Researcher: The target is a Pseudomonas DUF3077 domain-containing protein: MLKITPAQPLPTVEDSLNHAVELLRCASATAYETGDHLHGTQRDLAFAVMHLIDLARGAVEKSLDRLEA

The starting antibody Fv, with heavy (HC) and light (LC) chains each numbered sequentially, is: VH: QVQLVQSGAEVKKPGSSVKVSCKASGGDFRNYVYNWVRQAPGQGLEWMGGIITVLDMTNYAQKFQGRVTITADKSTSTAYMELSSLRSEDTAVYYCARPLHERSGNAAGMDVWGQGTTVTVSS VL: QSVLTQPPSASGTPGQRVTISCSGSSSKLRRMSVNWYQQLPGTAPKLLIYDNNKRASGVPDRFSGSKSGTSASLAISGLQSEDEADYYCAAQYGKLSPVVFGGGIKLTVL

Structure prediction before any mutation:
Amino acid sequence: MLKITPAQPLPTVEDSLNHAVELLRCASATAYETGDHLHGTQRDLAFAVMHLIDLARGAVEKSLDRLEA
Amino acid sequence: QVQLVQSGAEVKKPGSSVKVSCKASGGDFRNYVYNWVRQAPGQGLEWMGGIITVLDMTNYAQKFQGRVTITADKSTSTAYMELSSLRSEDTAVYYCARPLHERSGNAAGMDVWGQGTTVTVSS
Amino acid sequence: QSVLTQPPSASGTPGQRVTISCSGSSSKLRRMSVNWYQQLPGTAPKLLIYDNNKRASGVPDRFSGSKSGTSASLAISGLQSEDEADYYCAAQYGKLSPVVFGGGIKLTVL
């Protein structure tokens, strides 16, 4: 069971989105490493996944900037 | 390593269109973002749009939305940028550019640049 | 549209250290990746720094980049006459996101 210290606030929407950004960075790096070891069509698919993840992360980062303004 | 060779200079009349080519040679064409950047005489750099070739996915700067079309032909390893409804303000050098290496995340600066294509719009 | 502000010019003498700045007036650089380009007259831009502080291949270590809050900086130590050029900062959130260029700064080596 996770022990929560007194008065610790709940995660904000921004906290949750920052966590998602971190997961997307990790997923992108994983897809890159997968593709780096592949050839042909399989390599293209892995790098396509990497690019899609990077696009999604960029969109979330831009949205976070709007929320934090 | 990879080189980007662009089509030659063009002189165009207002209201016409121009299509500039950017051929990748000596390296892989797939799996990169190909960007189009222009520079008017004596002015700074201006991003127009780009394409991720493996996804055939494009995005355009708001200023050029509706006038610019970016495409890629994987069989010839060539990216294209077409700008329509030309005006005198579109006189510029047009560059294509891409990263040298594939990278995850935002680590992709534009390392490799074409030589530039001068487009002159005059009546 | 987002705007990056650079001073129009800067100068230095050989051997000195100069710092070129780039600031966001309508957007935060905090979440954006900043790149730096050098442009010699009549040539295409050359990438110097990518992802805020990483040097591109073949770029001397006297070039360095940093980012703090709403501004980014390019530092050139051991200034040389060959460093006389236009310098541009560029920022974007991610791949295929719009790239915002600064207005450019002409560096003169006296």
């Amino acid at each position: 069971m996770l022990k929560i210290t007194p008065a610790q606030p709940l995660p904000t929407v921004e906290d949750s989105l920052n966590h998602a950004v971190e997961l997307l960075r990790c997923a992108s790096a994983t897809a890159y490493e997968t593709g780096d070891h592949l050839h042909g069509t399989q390599r293209d698919l892995a790098f396509a996944v990497m690019h899609l993840i990077d696009l999604a992360r960029g969109a979330v980062e831009k949205s976070l900037d709007r929320l934090e303004a | 390593q990879v080189q980007l060779v662009q089509s030659g200079a063009e002189v165009k009349k207002p209201g016409s269109s121009v299509k500039v080519s950017c051929k990748a040679s000596g390296g892989d064409f797939r799996n990169y973002v190909y960007n189009w950047v222009r520079q008017a005489p004596g002015q700074g750099l201006e991003w127009m749009g780009g394409i991720i070739t493996v996804l055939d996915m494009t995005n355009y700067a708001q200023k050029f939305q509706g006038r610019v079309t970016i495409t890629a032909d994987k069989s010839t390893s060539t990216a294209y940028m077409e700008l329509s409804s030309l005006r005198s303000e579109d006189t510029a050098v047009y560059y294509c550019a891409r990263p040298l290496h594939e990278r995850s995340g935002n680590a992709a600066g534009m390392d490799v640049w074409g030589q530039g294509t001068t487009v002159t719009v005059s009546s | 549209q987002s705007v990056l502000t650079q001073p129009p010019s800067a100068s230095g003498t050989p051997g000195q250290r100069v710092t070129i700045s780039c600031s966001g007036s309508s957007s935060k650089l905090r979440r954006m990746s900043v790149n730096w380009y050098q442009q010699l007259p009549g040539t295409a831009p050359k990438l110097l720094i990518y992802d805020n502080n990483k040097r591109a291949s073949g770029v001397p270590d006297r070039f360095s980049g940093s980012k703090s809050g709403t501004s980014a900086s390019l530092a050139i130590s051991g200034l040389q006459s060959e460093d006389e050029a236009d310098y541009y900062c560029a920022a974007q959130y991610g791949k295929l996101s719009p790239v915002v260029f600064g207005g450019g700064i002409k560096l003169t080596v006296l």

Modeller: All structures and outcomes here are predicted rather than measured, and real binding may differ.

Researcher: What happens with HC N31Q, LC R30E and LC R31L? HC Asn31 contacts target Asp44, Phe47 and His51. Both arginines salt-bridge target Glu68, and LC Arg31 also pairs with target Glu61 and Asp65.

Modeller: The calculation strongly disfavors this mutant. HC Gln31 trades target Asp44 for Arg43, and those salt bridges vanish, probably leaving the acidic patch poorly matched.

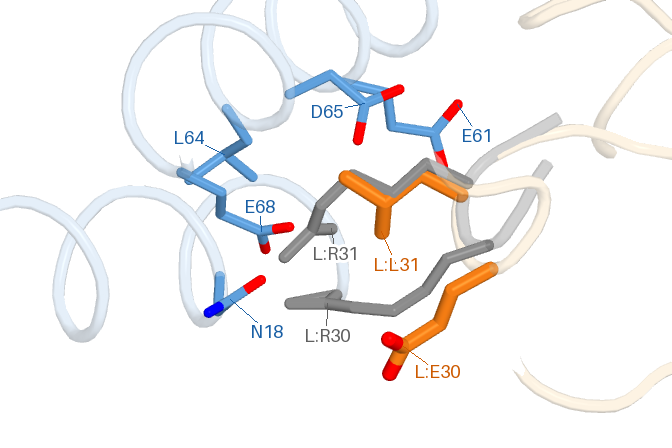
LC R31L and R30E near target Glu61, Asp65 and Glu68, with old side chains gray, new ones orange and target residues blue. Each close-up shows one of several predicted models, with close polar atoms joined by dashes; some don't hold up in repeat predictions, and the text doesn't count them.

Researcher: And HC R103I with LC R30T? The first arginine grazes target Met50 and Asp54; the second pairs with target Glu68.

Modeller: Predicted binding is about unchanged. Isoleucine grazes the same residues and threonine loses the salt bridge, which seems dispensable.

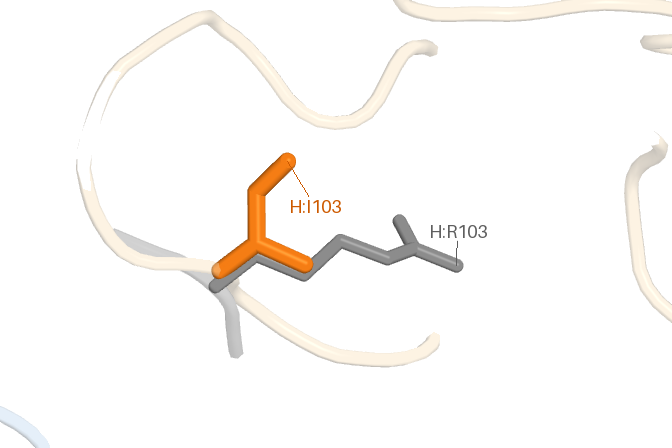
HC R103I in close-up.

Researcher: HC Leu55 rests against target Ala48 and Leu52, and HC Glu102 against target Phe47. What about HC L55Y with E102W?

Modeller: That pair is less likely to bind, by the model. Tyrosine keeps its partners, while tryptophan shifts to target Tyr32, Met50 and His51. Either ring may be too bulky.

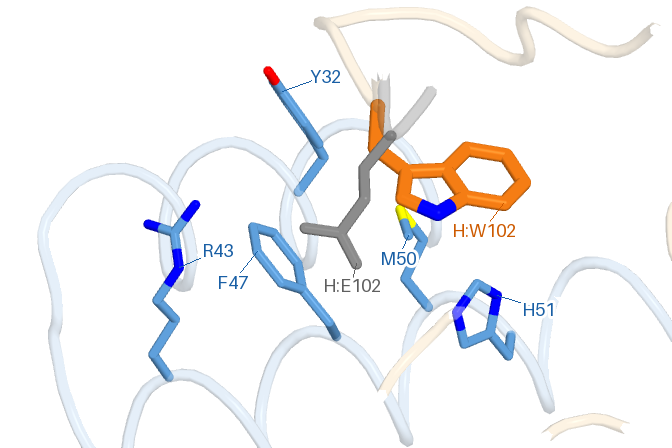
HC E102W near target Tyr32, Phe47, Met50 and His51.

Researcher: Take LC G94Y and L96Q. The glycine skims target Arg57 and Gly58; the leucine meets target Leu55.

Modeller: They are disfavored by the calculation. Tyrosine covers target Asp54, Leu55 and Gly58, and glutamine hydrogen-bonds to target His51 and Asp54. However, HC Gly105, LC Arg31 and LC Tyr93 lose contacts, suggesting crowding.

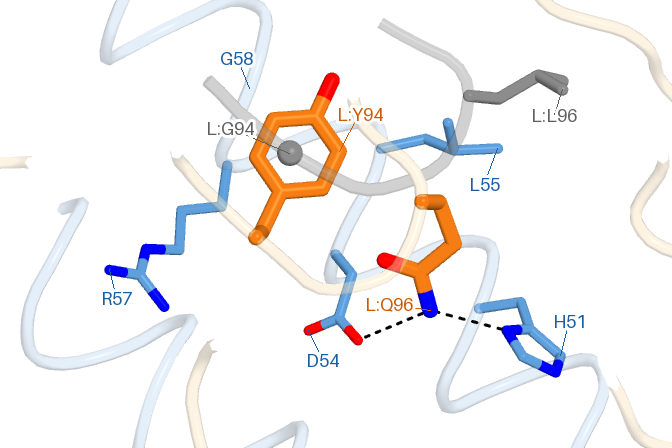
LC G94Y and L96Q near target His51, Asp54, Leu55 and Gly58.

Researcher: Suppose LC G94Y accompanies HC V54I and LC K28F. The valine touches target Asp44 and Ala48; the lysine brushes target Asp65.

Modeller: By the model, binding is less likely. Isoleucine keeps valine's contacts and phenylalanine makes no lasting ones. LC Tyr94 again takes target Gly58 from LC Tyr93, so these neighbors may compete.

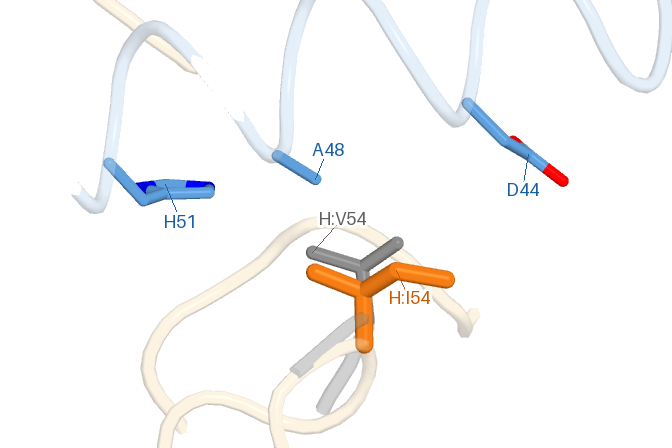
HC V54I near target Asp44, Ala48 and His51.

Researcher: How about LC R31Q with Y93F? The arginine bridges the acidic patch, while the tyrosine lies along target Gly58, Glu61 and Lys62 and hydrogen-bonds to Asp65.

Modeller: This mutant is far less likely to bind, by the model. Glutamine hydrogen-bonds to target Glu68 and most packing survives, which points to the missing charge, the missing hydroxyl, or both.

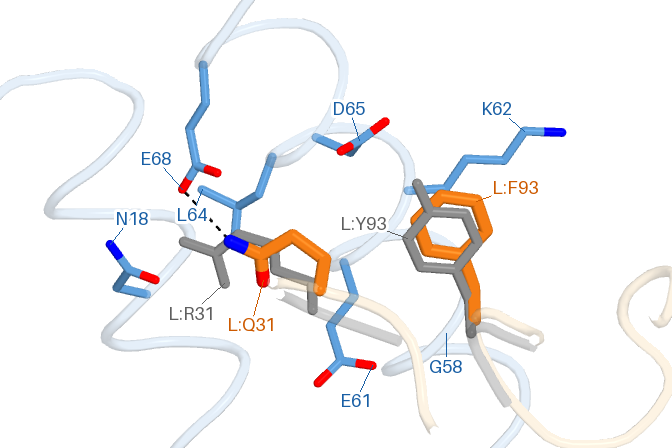
LC R31Q and Y93F near target Glu61, Asp65 and Glu68.

Researcher: And LC K28N, R31Y and L96M, where the old residues respectively brush target Asp65, bridge the acidic patch and meet target Leu55?

Modeller: The calculation disfavors them. Asparagine stays peripheral and methionine keeps leucine's contact. Tyrosine covers the patch and hydrogen-bonds to target Glu68, but apparently cannot replace a positive charge.

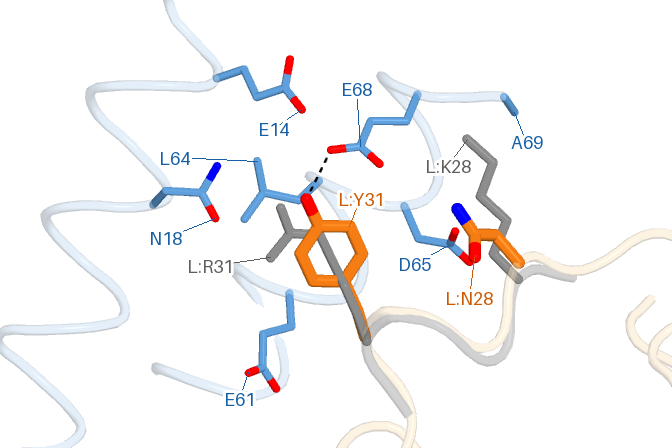
LC R31Y and K28N near target Glu61, Asp65 and Glu68.

Researcher: HC Ser104 touches target Ser28 and Met50. What if HC S104E joins LC R31L?

Modeller: Binding becomes less likely, by the model. Glutamate moves to target Ala29 and Tyr32. Leucine lies against the acidic patch without salt bridges, a plausible cost.

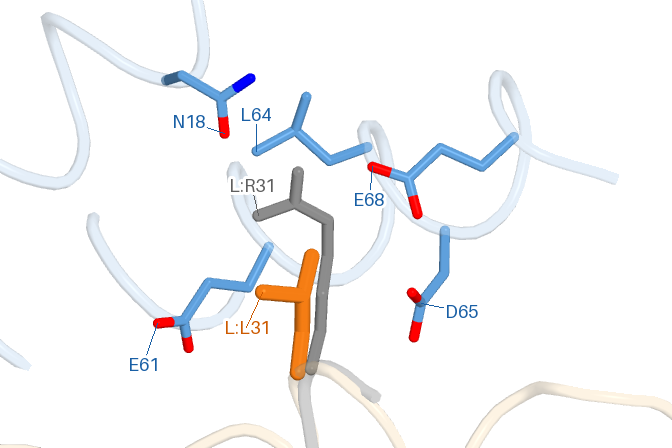
LC R31L near target Glu61, Leu64 and Asp65.

Researcher: What of HC H101Q with LC S27Y? Neither old residue touches the target consistently.

Modeller: The calculation favors this mutant, which becomes the parent sequence. Glutamine reaches target Met50, tyrosine stays free, and LC Arg31 loses its salt bridge to target Asp65. The added packing may help, though neither substitution is isolated.

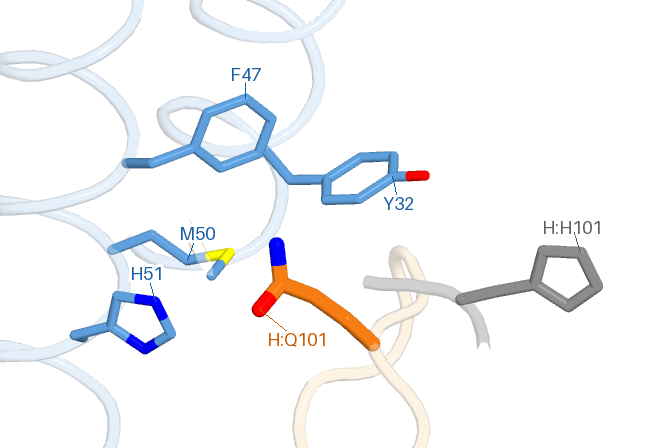
HC H101Q near target Phe47 and Met50, with the old binder overlaid on the new pose.

Researcher: HC Arg103 now touches target Ala29 and Tyr32 and salt-bridges Glu33. HC Asn106 hydrogen-bonds to target Arg25, and LC Gly94 skims target Arg57. What about HC R103S, HC N106W and LC G94H?

Modeller: Together they are disfavored by the calculation. Serine and tryptophan hardly reach the target, while histidine displaces LC Tyr93 from target Gly58. Lost polar contacts or crowding could be responsible.

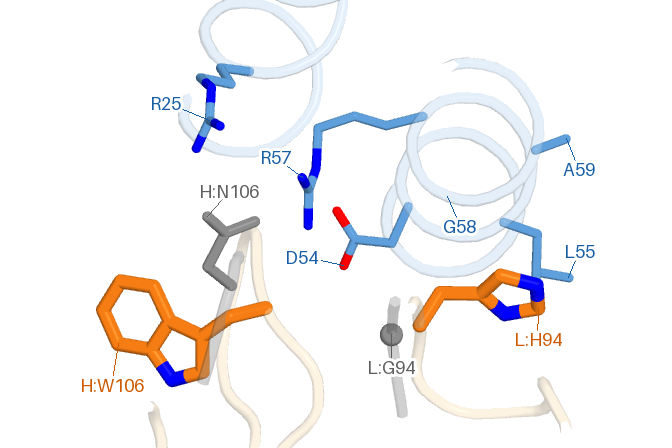
LC G94H and HC N106W near target Arg25, Leu55, Arg57 and Gly58.

Researcher: And HC N31F with LC Y93H, replacing hydrogen-bond partners of target Asp44 and Asp65 respectively?

Modeller: The model finds binding about equally likely. Phenylalanine loses its side-chain bond but lies against target Tyr32, Phe47 and Met50. Histidine packs less widely yet keeps the bond to target Asp65, which may suffice.

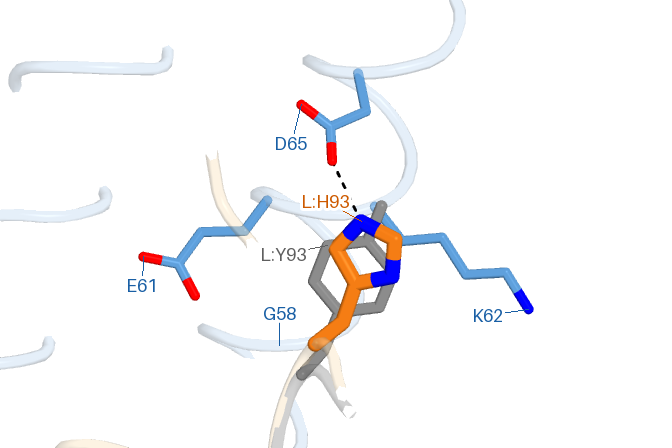
LC Y93H near target Lys62 and Asp65.

Researcher: Consider HC D28K, N31K and R103H. The old residues engage target Arg43, Asp44 and Glu33, in that order.

Modeller: These are heavily disfavored by the calculation. Both lysines sit near target Arg43, probably repelling it, and histidine loses the bridge to target Glu33.

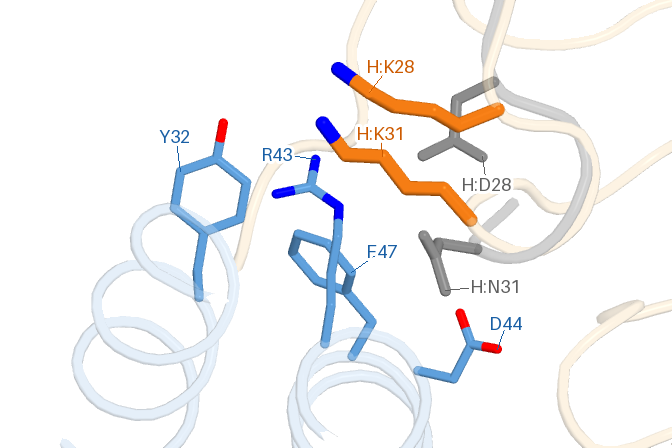
HC N31K and D28K near target Arg43, Asp44 and Phe47.

Researcher: What about HC Y32N with LC R31K? The tyrosine grazes target His51; the arginine now salt-bridges target Glu14 and Glu61 and hydrogen-bonds to Asn18.

Modeller: The prediction hardly moves. Asparagine still grazes target His51. Lysine keeps the packing and the bond to target Asn18, and its charge may suit the patch even without salt bridges.

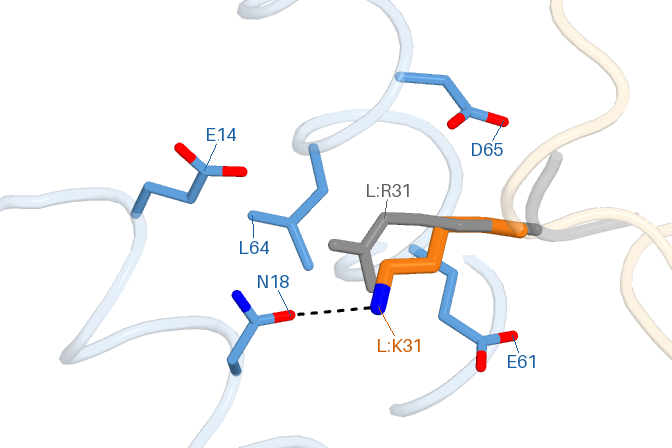
LC R31K near target Glu14, Asn18 and Glu61.

Researcher: And HC T53P with LC Q92S, at positions lacking stable target contacts?

Modeller: This mutant is more likely to bind, by the model, and becomes the parent sequence. Neither new residue engages the target, so contacts do not explain the gain.

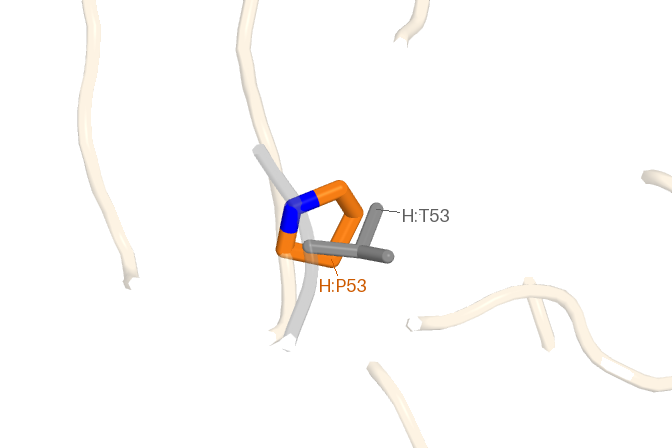
HC T53P in close-up.

Researcher: HC Asp28 salt-bridges target Arg43, and HC Gln101 touches target Met50. How do HC D28Q and Q101Y fare?

Modeller: The calculation disfavors them. The bridge becomes a hydrogen bond, tyrosine loses target Met50, and HC Arg103 sheds some packing. Any of these could contribute.

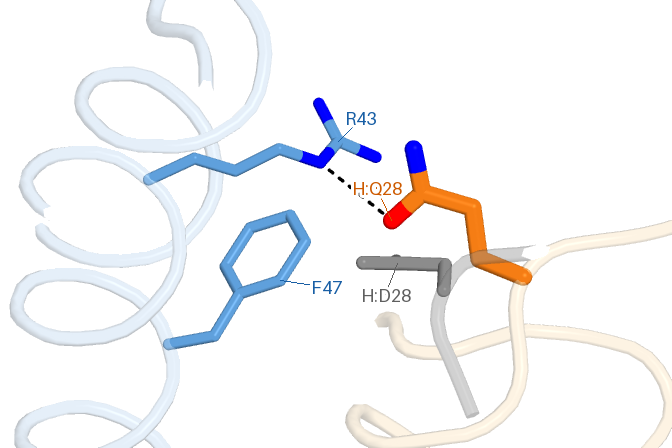
HC D28Q near target Arg43 and Phe47.

Researcher: What of HC Y32K with LC Y93A? The first tyrosine grazes target His51; the second spans target Gly58, Glu61, Lys62 and Asp65.

Modeller: By the model, the pair is less likely to bind. Lysine makes no lasting contact and alanine scarcely reaches the target. Losing the LC ring and its hydrogen bond is the likelier cause.

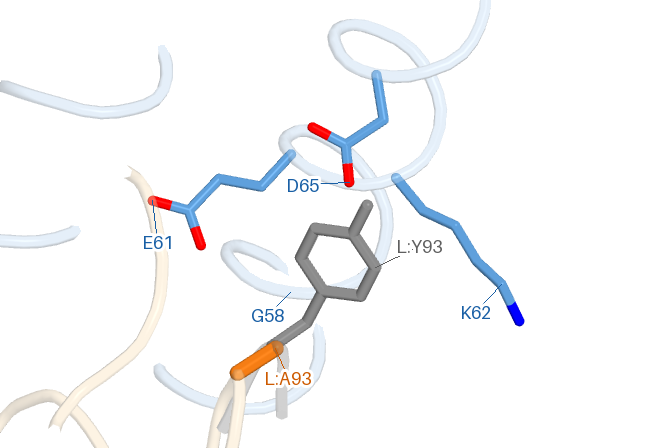
LC Y93A near target Gly58, Glu61, Lys62 and Asp65.

Researcher: Take HC N31I, LC Y27S and LC G94D. The asparagine hydrogen-bonds to target Asp44, the tyrosine is free, and the glycine skims target Arg57.

Modeller: Favored by the calculation, this becomes the parent sequence. Isoleucine rests against target Asp44 and Phe47, the restored serine brushes target Asp65 and Ala69, and aspartate meets target Leu55. LC Tyr93 keeps target Gly58, so packing without crowding may help, though no single substitution can take credit.

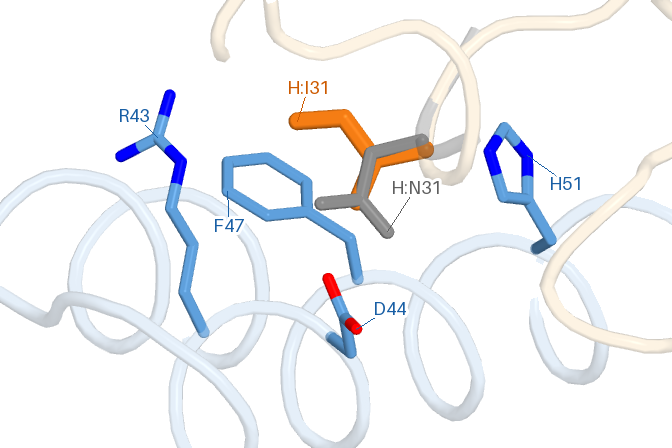
HC N31I near target Asp44, Phe47 and His51.

Researcher: And LC S27I with R31K, replacing that serine and the arginine now bridging target Asp65 and Glu68?

Modeller: The calculation has no clear preference, so the parent sequence stays. Isoleucine loses contact, and lysine keeps its packing and hydrogen bond without the bridges. A new salt bridge from LC Arg30 to target Glu14 may compensate.

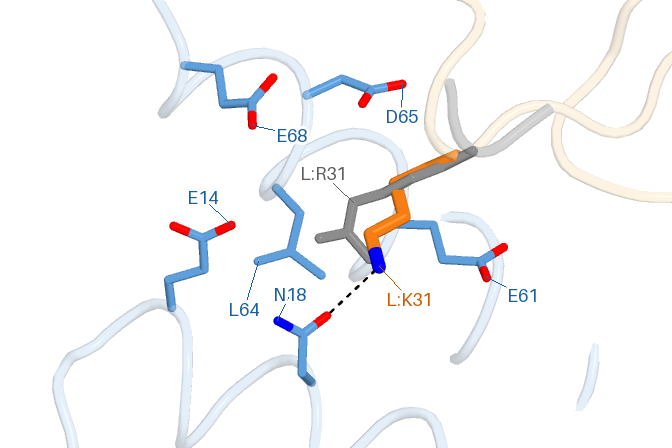
LC R31K near target Asn18, Asp65 and Glu68.

Researcher: Which sequence ranks best overall?

Modeller: The one carrying HC N31I, T53P and H101Q with LC Q92S and G94D. Its interface is confidently predicted, and by the model it is far more likely to bind than the start: VH: QVQLVQSGAEVKKPGSSVKVSCKASGGDFRIYVYNWVRQAPGQGLEWMGGIIPVLDMTNYAQKFQGRVTITADKSTSTAYMELSSLRSEDTAVYYCARPLQERSGNAAGMDVWGQGTTVTVSS VL: QSVLTQPPSASGTPGQRVTISCSGSSSKLRRMSVNWYQQLPGTAPKLLIYDNNKRASGVPDRFSGSKSGTSASLAISGLQSEDEADYYCAASYDKLSPVVFGGGIKLTVL

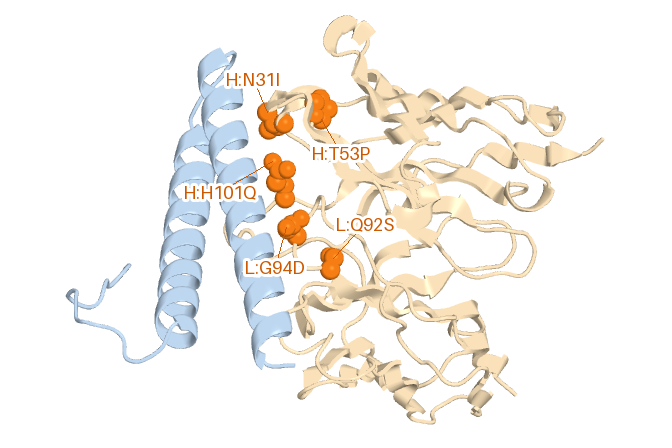
The final complex, with the target pale blue, the binder pale orange and side chains differing from the start as orange spheres.

Researcher: What does this target want from a binder?

Modeller: The predictions favor matched charges: arginine or lysine at LC 31 facing target Glu61, Asp65 and Glu68, and HC Asp28, Arg30 and Arg103 opposite target Arg43, Asp44 and Glu33 respectively. At LC 93 they favor a ring that hydrogen-bonds to target Asp65, either tyrosine or histidine.

The favored packing places HC Ile31 on target Phe47, HC Val54 and Leu55 around target Ala48, HC Gln101 on target Met50, and LC Asp94 and Leu96 on target Leu55. Disfavored mutants suggest avoiding neutral residues at LC 31, positive charges near target Arg43, and rings at LC 94. Because the substitutions come in groups, each positional preference remains an inference.